The target was a DUF2577 domain-containing protein from Listeria: MRYDDINPAFDALQENITTASPYIVGVFAPESTVYISLNGEHRHAVNTDIGGLFEYDLVHLDVGDVVLFYVKNGTEYAVFFEERIRE

The starting binder was this nanobody, numbered sequentially along the chain: EVQLVESGGGLVQPGGSLRLSCAASGFTFSDSMMAWFRQAPGKEREGVSGILIGSGGAYYADSVKGRFTISSDNAKNTVYLQMNSLRPEDTAVYYCARYDLNRRREGGGIGIDYWGKGTLVTVSS

Backbone model:
């Protein structure tokens, strides 16, 4: 179940990311790289499988943190999704 | 027992449309990602589109973006692939595949655990 204010057309995630469950399950283009940062810092590369599934364990989050998701376009990174931690 | 049954394939002219269905049974549908793959003769199987059933989040391969639409009817445990503006290069056997997203909580890796038998789509003049 996703928060009501998230547009499903642009949602990349299966479930809300919370401090109690700081784990990401999401979908993107198959056999591609998604970059994930916490509050805009230290982008971490995560690969999608043949069906586009990716997973990442954030380990520790605080309410108010922002998780950003990027695609690399040439030498630049573009945010395609973000989620603020609310609980 | 998990079962995935595809239907809706057939012969169609370029520019035409088809709607594929994947009827699923034997698992909690909302805990899944469902995906369509295709394999043309002599080529490797490739991902076409996928959908996170719990949220509706979806992706499309670049070659089909804007022409194909994935959707689900969760009450019927069925995933659809609406294929419009079909081209000869879309000719392939199309397969439905399932990911069990609960495997993460059990300490296991998430991957495709079941495949359908496939349905043939032929796009030809």
């Amino acid at each position: 179940m996703r928060y009501d204010d998230i547009n499903p057309a642009f949602d990349a995630l299966q479930e809300n990311i919370t401090t109690a469950s700081p784990y990401i399950v999401g979908v993107f283009a198959p056999e591609s790289t998604v970059y994930i940062s916490l509050n805009g810092e230290h982008r971490h590369a995560v690969n999608t499988d043949i069906g586009g599934l990716f997973e990442y364990d954030l380990v520790h989050l605080d309410v108010g943190d922002v998780v950003l998701f990027y695609v690399k376009n040439g030498t630049e990174y573009a945010v395609f999704f973000e989620e603020r931690i609310r609980e | 027992e998990v079962q995935l049954v595809e239907s809706g394939g057939g012969l169609v002219q370029p520019g035409g449309s088809l709607r594929l269905s994947c009827a699923a049974s034997g698992f909690t549908f909302s805990d899944s990602m469902m995906a369509w793959f295709r394999q043309a003769p002599g080529k490797e199987r490739e991902g076409v589109s996928g959908i996170l059933i719990g949220s509706g989040g979806a992706y499309y391969a670049d070659s089909v973006k804007g022409r194909f639409t994935i959707s689900s009817d969760n009450a019927k445990n069925t995933v659809y692939l609406q294929m419009n503006s079909l081209r000869p290069e879309d000719t392939a056997v199309y397969y439905c595949a399932r990911y069990d997203l609960n495997r993460r909580r059990e300490g296991g890796g998430i991957g495709i655990d079941y495949w359908g038998k496939g349905t043939l789509v032929t796009v030809s003049s």

All structures and binding effects described here were computed, not measured.

The first round changed the binder's methionine 33 to tyrosine in CDR1 and glycine 57 to tryptophan in CDR2. Met33 had rested against target Val27 and Leu53, while Gly57 only grazed Pro8, Asp11 and Val27. When the pair was modeled, the complex was greatly destabilized. No reliable structure emerged to show why, and the starting design remained the baseline, the best so far.

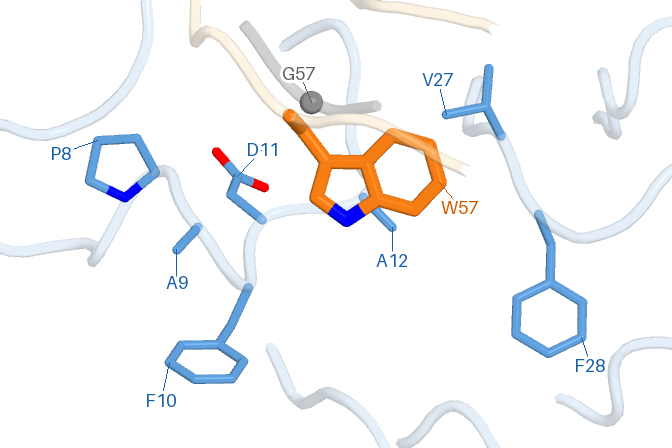
Glycine 57 to tryptophan near target Pro8, Asp11 and Val27, with the old residue gray, the new one orange and the target's residues blue. These views use one predicted model apiece and draw its polar contacts as dashes; the text follows the consensus of the predictions, so the two can differ.

Round two changed leucine 52 to isoleucine, tyrosine 59 to glutamine and tyrosine 99 to asparagine. In CDR2, Leu52 had touched target Leu13, Gln14, Gly26 and Val27, and Tyr59 had covered Val27, Phe28, Pro30 and Gly51. In CDR3, Tyr99 had hydrogen-bonded to target Asp49 and the Gly51 backbone. In the prediction, these substitutions appeared to compromise binding severely. The binder could not be placed with confidence, perhaps because two broad aromatic surfaces had gone at once.

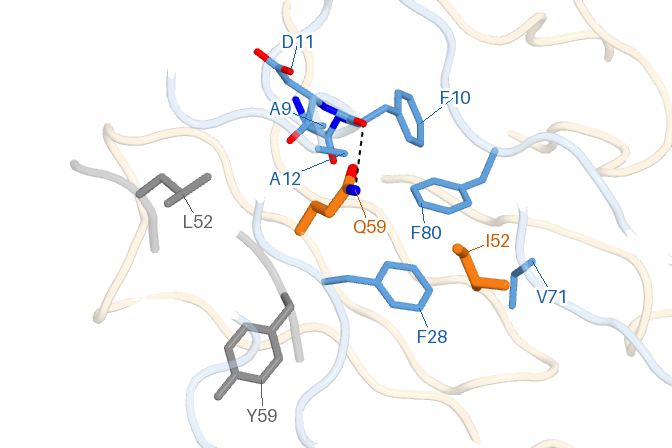
Tyrosine 59 to glutamine and leucine 52 to isoleucine, with target Phe10, Asp11 and Phe28.

Round three took tyrosine 59 to phenylalanine and, in CDR3, arginine 104 to asparagine and isoleucine 110 to threonine. Tyr59 had hydrogen-bonded to the target's Gly51 backbone, Arg104 had engaged Tyr23 and Asp57, and Ile110 had lain against Leu53 and Glu55. Applied to this binder, the set was predicted to be highly detrimental to binding. Its placement was uncertain, leaving the cause open.

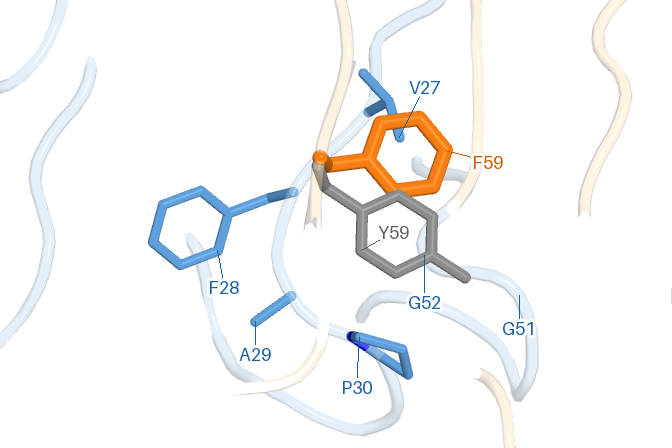
Tyrosine 59 to phenylalanine, overlaid on the earlier pose beside target Phe28, Pro30 and Gly51.

Round four combined methionine 33 to tyrosine, tyrosine 59 to valine and glycine 108 to arginine. Met33 and Tyr59 had shared target Val27, with Tyr59 also reaching Gly51, while Gly108 in CDR3 had no steady partner. This variant was predicted to bind the target better and became the baseline. Tyr33 kept the methionine's contacts, reached target Gly51 and hydrogen-bonded to its backbone. Val59 retained target Val27 and Phe28, and Arg108 found no lasting contact. The new ring may have covered ground that the old one vacated, although no substitution was tested alone.

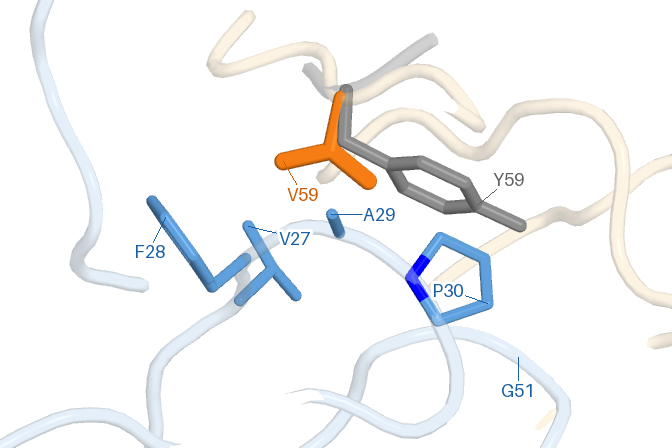
Tyrosine 59 to valine beside target Val27, Phe28, Pro30 and Gly51.

Round five changed serine 55 to arginine in CDR2 and arginine 104 to tyrosine. Ser55 had touched target Arg2 and hydrogen-bonded to the Leu13 backbone, and Arg104 had leaned on Tyr23 and Val25. Relative to the baseline, the pair seemed to disfavor complex formation in the model. Arg55 bonded to the target's Gln14 backbone instead, Tyr104 added a hydrogen bond to Glu15, and binder Leu52 lost target Leu13. Placing a positive charge beside target Arg2 may have outweighed the gains.

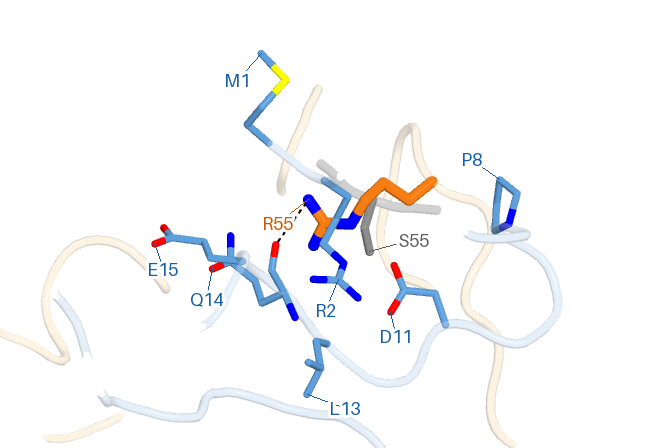
Serine 55 to arginine near target Arg2, Leu13 and Gln14.

Round six changed tyrosine 33 to aspartate, serine 55 to arginine and glycine 57 to histidine. Tyr33 had covered target Val27, Gly51 and Leu53, Ser55 had met Arg2 and Leu13, and Gly57 had brushed Pro8 and Asp11. For this binder, the combination greatly hindered predicted binding. There was no dependable structure, but burying a carboxylate against hydrophobic residues would plausibly be costly.

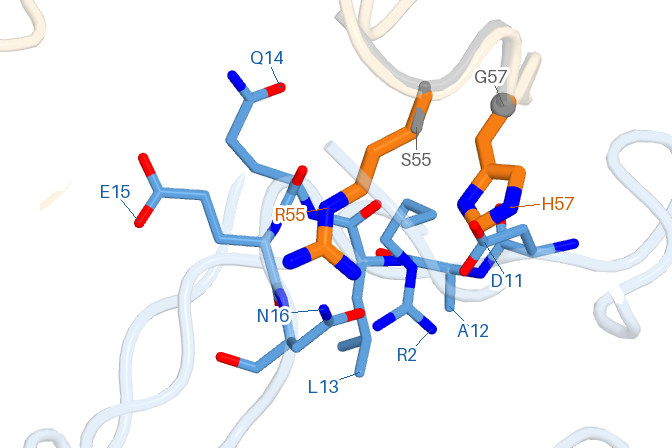
Serine 55 to arginine and glycine 57 to histidine, overlaid on the earlier pose near target Arg2, Asp11 and Gln14.

Round seven changed glycine 54 to alanine in CDR2 and tyrosine 99 to phenylalanine. Gly54 had lightly touched target Gln14, while Tyr99 had bonded to Asp49 and Gly51. When these were modeled, the complex was strongly destabilized and had no trustworthy arrangement. Phenylalanine lacks the hydroxyl for those hydrogen bonds, though alanine might also have strained a turn that needed glycine.

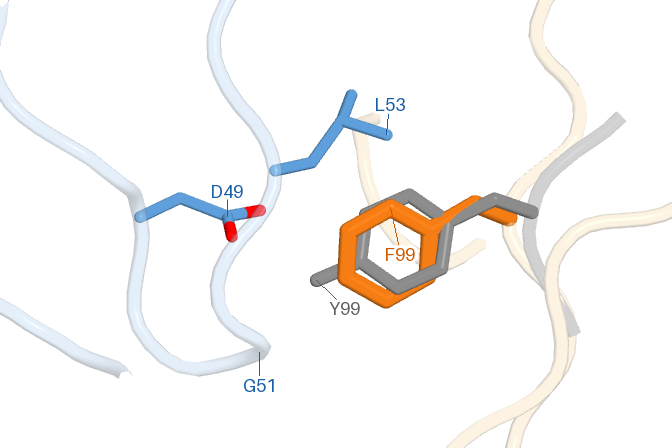
Tyrosine 99 to phenylalanine, superimposed on the earlier pose with target Asp49, Gly51 and Leu53.

Round eight took tyrosine 33 to glutamate and tyrosine 99 to lysine. Both tyrosines had touched target Leu53 and bonded to the Gly51 backbone. By the calculation, the pair appeared to compromise binding badly. The new contacts were unresolved, but flexible, charged chains were probably poor replacements for rings on this partly hydrophobic surface.

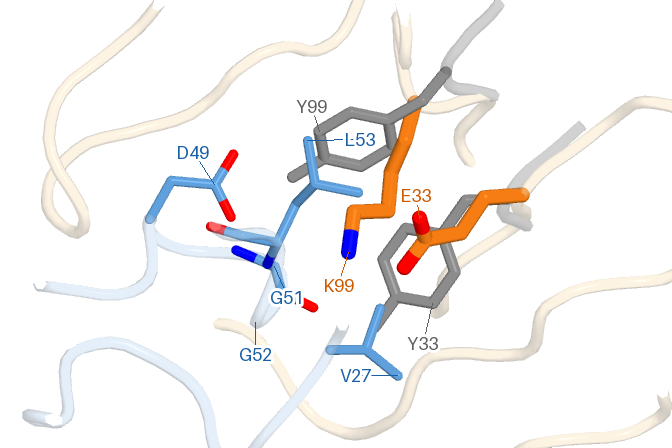
Tyrosine 99 to lysine and tyrosine 33 to glutamate, overlaid on the earlier pose with target Val27, Asp49 and Leu53.

Round nine stayed within CDR3, changing tyrosine 99 to leucine, isoleucine 110 to valine and isoleucine 112 to valine. Tyr99 had held target Asp49 and Gly51, Ile110 had touched Val25, Leu53 and Glu55, and Ile112 had met Ile50. The set was predicted to be very detrimental to binding and gave no clear pose. The loss of tyrosine's hydrogen bonds was again a suspect.

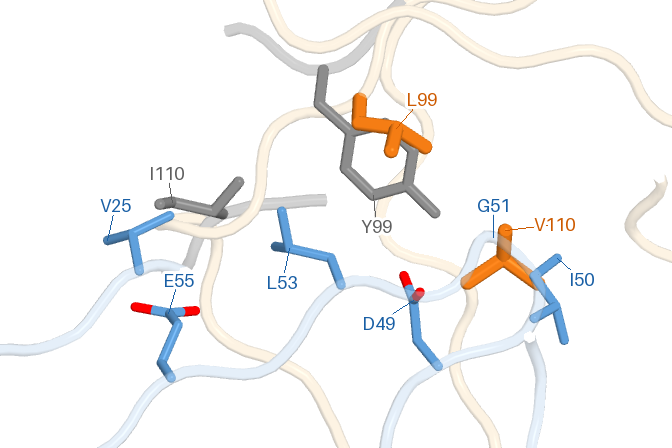
Isoleucine 110 to valine and tyrosine 99 to leucine, overlaid on the earlier pose near target Asp49, Leu53 and Glu55.

Round ten changed serine 55 to proline and valine 59 to phenylalanine. Ser55 had bonded to the target's Leu13 backbone, and Val59 had rested on Val27 and Phe28. The variant was expected to bind the target worse. Pro55 touched target Gln14 but made no hydrogen bond, and Phe59 reached the same residues as valine. The extra bulk apparently did not repay the lost bond.

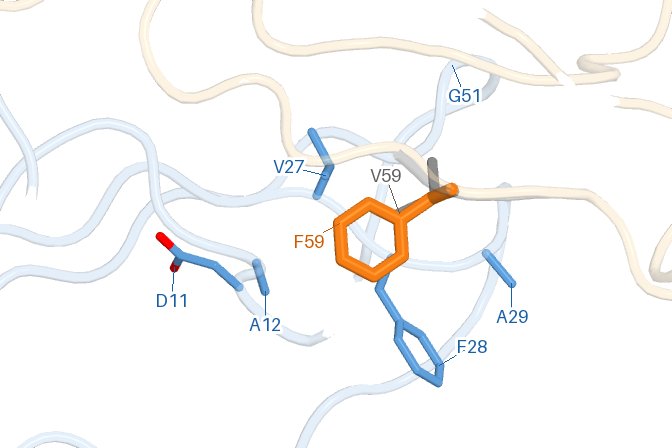
Valine 59 to phenylalanine beside target Val27 and Phe28.

Round eleven paired serine 55 to arginine with isoleucine 112 to serine. Ser55 had sat by target Arg2, and Ile112 against Ile50. Compared with the baseline, the pair seemed to strongly disfavor the modeled complex. Arg55 formed a salt bridge with target Asp11 but lay close to the like charge of Arg2. Ser112 had no steady partner, and binder Leu52 and Tyr99 lost some packing. Repulsion and a loosened interface may both have contributed.

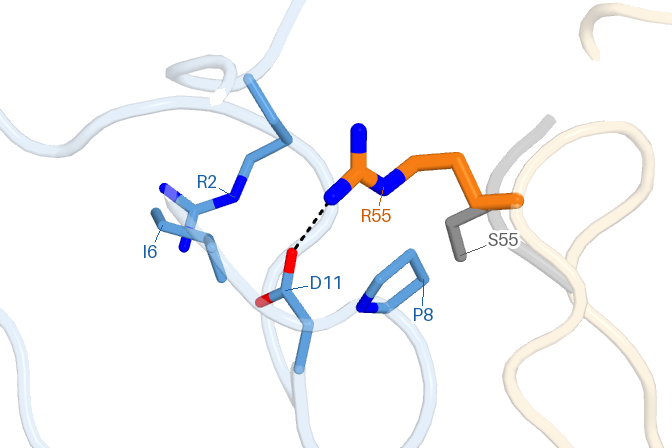
Serine 55 to arginine near target Arg2 and Asp11, with the old binder overlaid on the new pose.

Round twelve changed leucine 52 to glycine and serine 55 to isoleucine. Leu52 had nestled against target Leu13, Gln14 and Val27, and Ser55 had bonded to Leu13. Here the substitutions hindered computed binding. Gly52 scarcely reached target Gln14, and Ile55 touched Arg2 and Gln14 without a hydrogen bond. Binder Arg105 also lost its salt bridge to target Glu15. Removing the side chain at 52 probably left a gap.

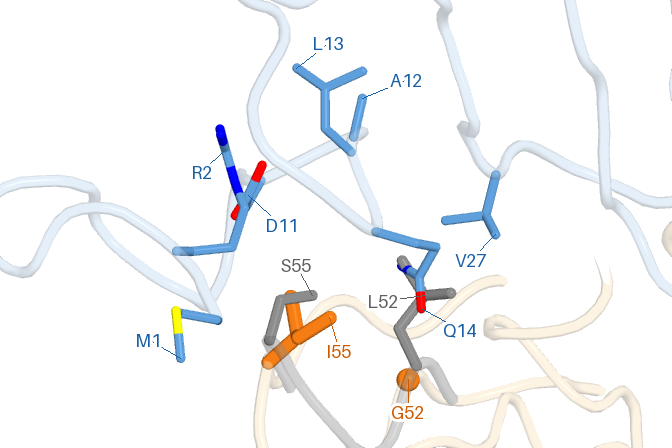
Serine 55 to isoleucine and leucine 52 to glycine, with target Arg2, Leu13, Gln14 and Val27.

Round thirteen changed leucine 52 to lysine and glycine 57 to tryptophan. Leu52 had made only packing contacts, and Gly57 had skimmed target Pro8 and Asp11. When the pair was modeled, the complex was stabilized, and this became the baseline. Lys52 kept target Val27 and hydrogen-bonded to the backbones of Asp11 and Leu13. Trp57 spread across target Phe10, Asp11, Ala12 and Phe80 and bonded to the Val27 backbone, while binder Ser55 moved its bond to target Pro8.

Lysine offers a hydrocarbon stem with a tip suited to backbone carbonyls, and tryptophan likely filled unused space. The same tryptophan had been part of round one's large setback, so its value seemed to depend on the surrounding residues.

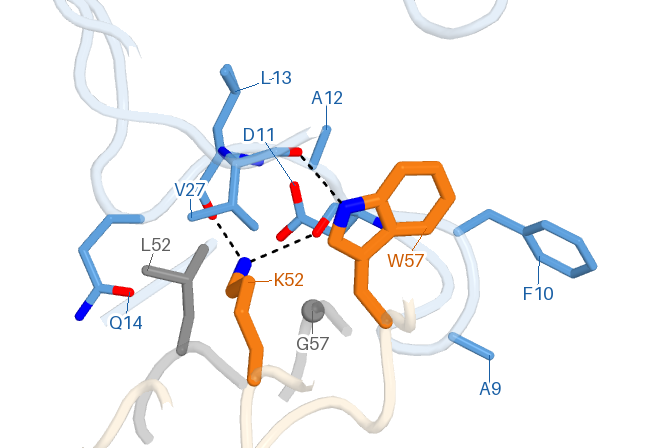
Leucine 52 to lysine and glycine 57 to tryptophan, with target Phe10, Asp11, Leu13 and Val27.

Round fourteen took tyrosine 33 to phenylalanine and isoleucine 110 to valine. Tyr33 had touched target Val27 and bonded to Gly51, and Ile110 had touched Val25 and Leu53. In the prediction, the pair appeared to be neutral, and it was not carried forward. Phe33 still covered target Val27 and Gly51, and Val110 met Leu53 and Glu55. This suggested that the ring at 33 mattered more than its hydroxyl.

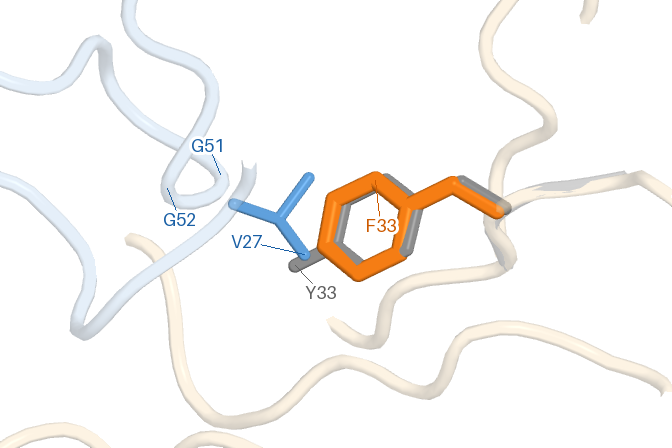
Tyrosine 33 to phenylalanine beside target Val27, Gly51 and Gly52.

Round fifteen changed tyrosine 33 to arginine and tyrosine 99 to leucine. Both tyrosines had bonded to target Gly51, and Tyr99 also to Asp49. Applied to this binder, the substitutions were predicted to be severely detrimental to binding. No credible pose remained, hinting that the remodeled CDR2 could not make up for losing both rings.

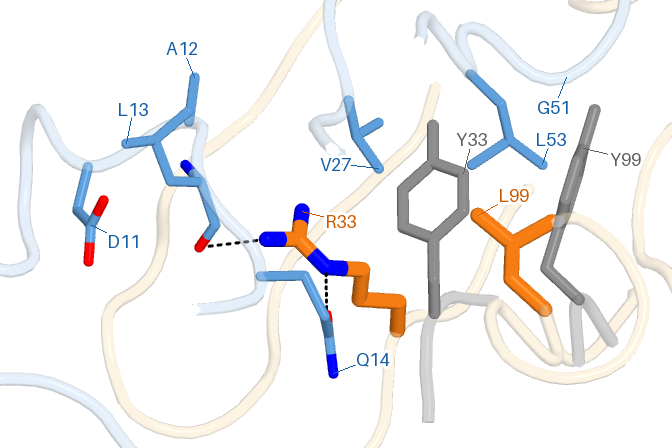
Tyrosine 33 to arginine and tyrosine 99 to leucine, with target Gln14, Val27, Gly51 and Leu53.

Round sixteen changed arginine 103 to proline and isoleucine 112 to threonine, both in CDR3. Arg103 had no lasting contact, and Ile112 by then only grazed target Ile50. The variant was predicted to bind better and became the baseline. Pro103 settled against target Val25 and Glu55, while Thr112 had no steady partner. Binder Lys52 gained a hydrogen bond to target Gln14, and Tyr99 traded target Leu53 for Ile50. Proline may have added packing while stiffening the loop, though its effect was not isolated.

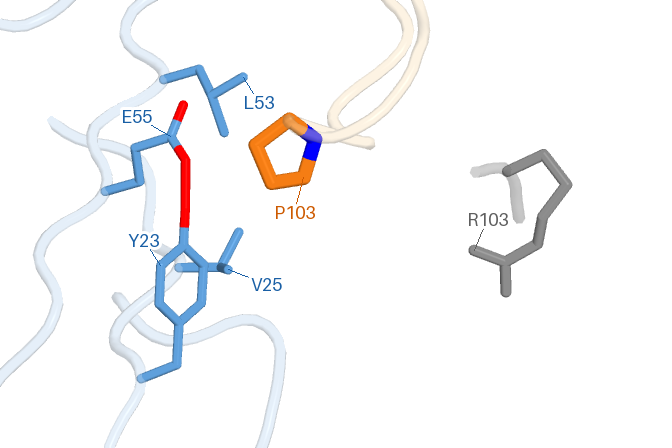
Arginine 103 to proline near target Val25 and Glu55, with the old binder superimposed on the new pose.

Round seventeen changed tyrosine 33 to glutamate, leucine 101 to glycine and proline 103 to aspartate. Tyr33 had touched target Val27, Leu101 in CDR3 had spanned Gln14, Val27 and Leu53, and Pro103 had met Val25 and Glu55. Against the baseline, these seemed to sharply disfavor predicted complex formation. The structure was uncertain, but lost hydrophobic cover and an acid near target Glu55 were plausible causes.

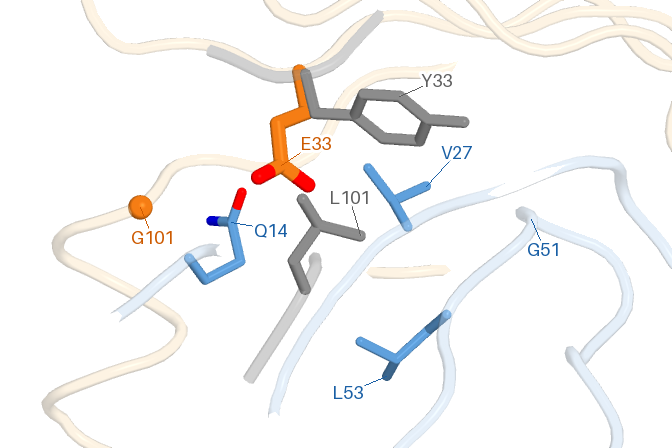
Leucine 101 to glycine and tyrosine 33 to glutamate, overlaid on the earlier pose with target Gln14, Val27 and Leu53.

Round eighteen changed tyrosine 99 to glycine, proline 103 to glutamine and glycine 109 to methionine, all in CDR3. Tyr99 had covered target Asp49 through Gly51, Pro103 had touched Val25 and Glu55, and Gly109 had no regular partner. For this binder, the set greatly hindered modeled binding. No firm placement emerged, possibly because the loop had lost both a large anchor and some rigidity.

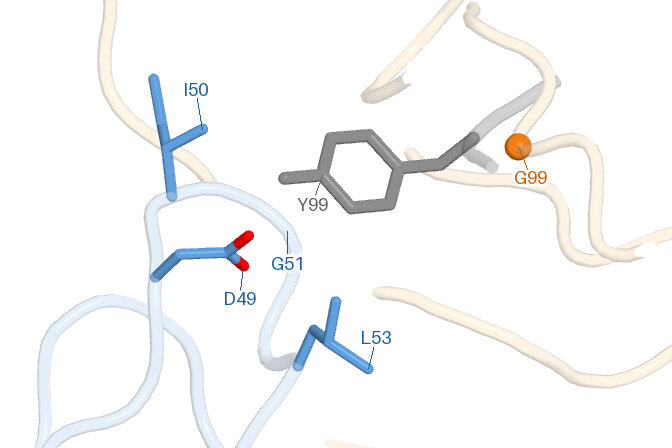
Tyrosine 99 to glycine, overlaid on the earlier pose beside target Asp49, Ile50 and Gly51.

Round nineteen changed tyrosine 33 to threonine, tyrosine 99 to leucine and glycine 109 to arginine. Tyr33 had engaged target Val27 and Gly51, Tyr99 had bonded to Asp49, and Gly109 had made no steady contact. When this was modeled, the complex was greatly destabilized. Thr33 merely brushed target Gln14, Leu99 touched only Leu53, and Arg109 found no partner. A new salt bridge from binder Lys52 to target Asp11 apparently could not replace the tyrosines' contacts.

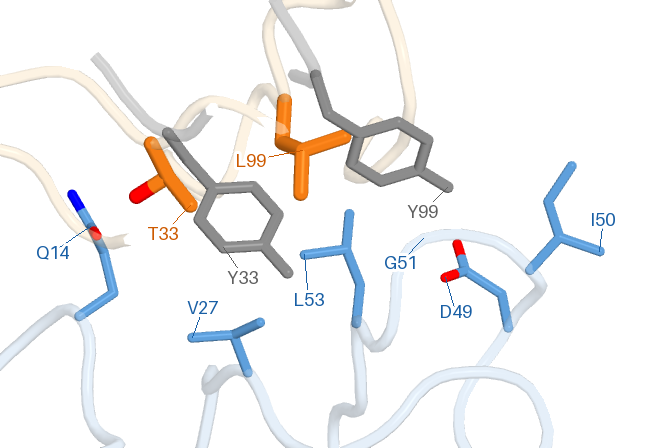
Tyrosine 99 to leucine and tyrosine 33 to threonine, with target Gln14, Val27, Asp49 and Leu53.

The best design came from round sixteen, carrying the substitutions of rounds four and thirteen as well. Its interface was confidently modeled, and it was predicted to bind far better than the start.

Its sequence was: EVQLVESGGGLVQPGGSLRLSCAASGFTFSDSYMAWFRQAPGKEREGVSGIKIGSGWAVYADSVKGRFTISSDNAKNTVYLQMNSLRPEDTAVYYCARYDLNPRREGRGIGTDYWGKGTLVTVSS

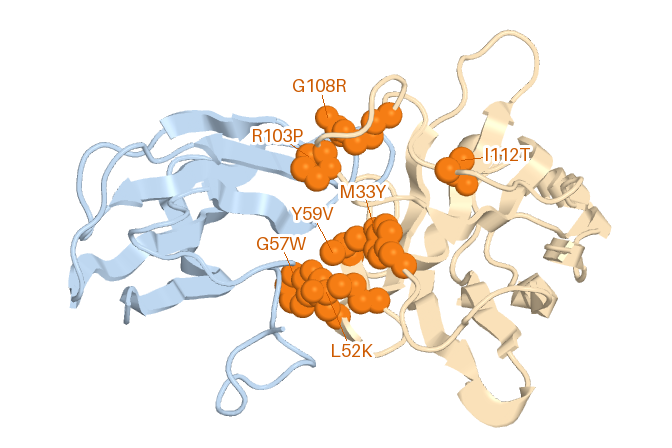
The final complex, with the target pale blue, the binder pale orange and the side chains changed from the start as orange spheres.

Overall, the predictions favored a binder that covered the target's hydrophobic surface while hydrogen-bonding to its loops. At the target's Asp49 to Gly51 loop, that meant binder Tyr99 and an aromatic ring at 33, supported by framework Phe37 and Arg45. At the target's Pro8 to Gln14 loop, it meant binder Lys52 together with Trp57, and a small hydrogen-bonding serine at 55. Around target Val25, Val27, Phe28 and Leu53, the favored binder residues were the nonpolar Val59, Leu101 and Pro103.

The predictions disfavored every variant that replaced binder Tyr99 or Ser55, put a charge at 33, or cut 52 or 101 down to glycine, even when new salt bridges appeared. Those substitutions always came with others, so they marked patterns to avoid without establishing the cost of any single change.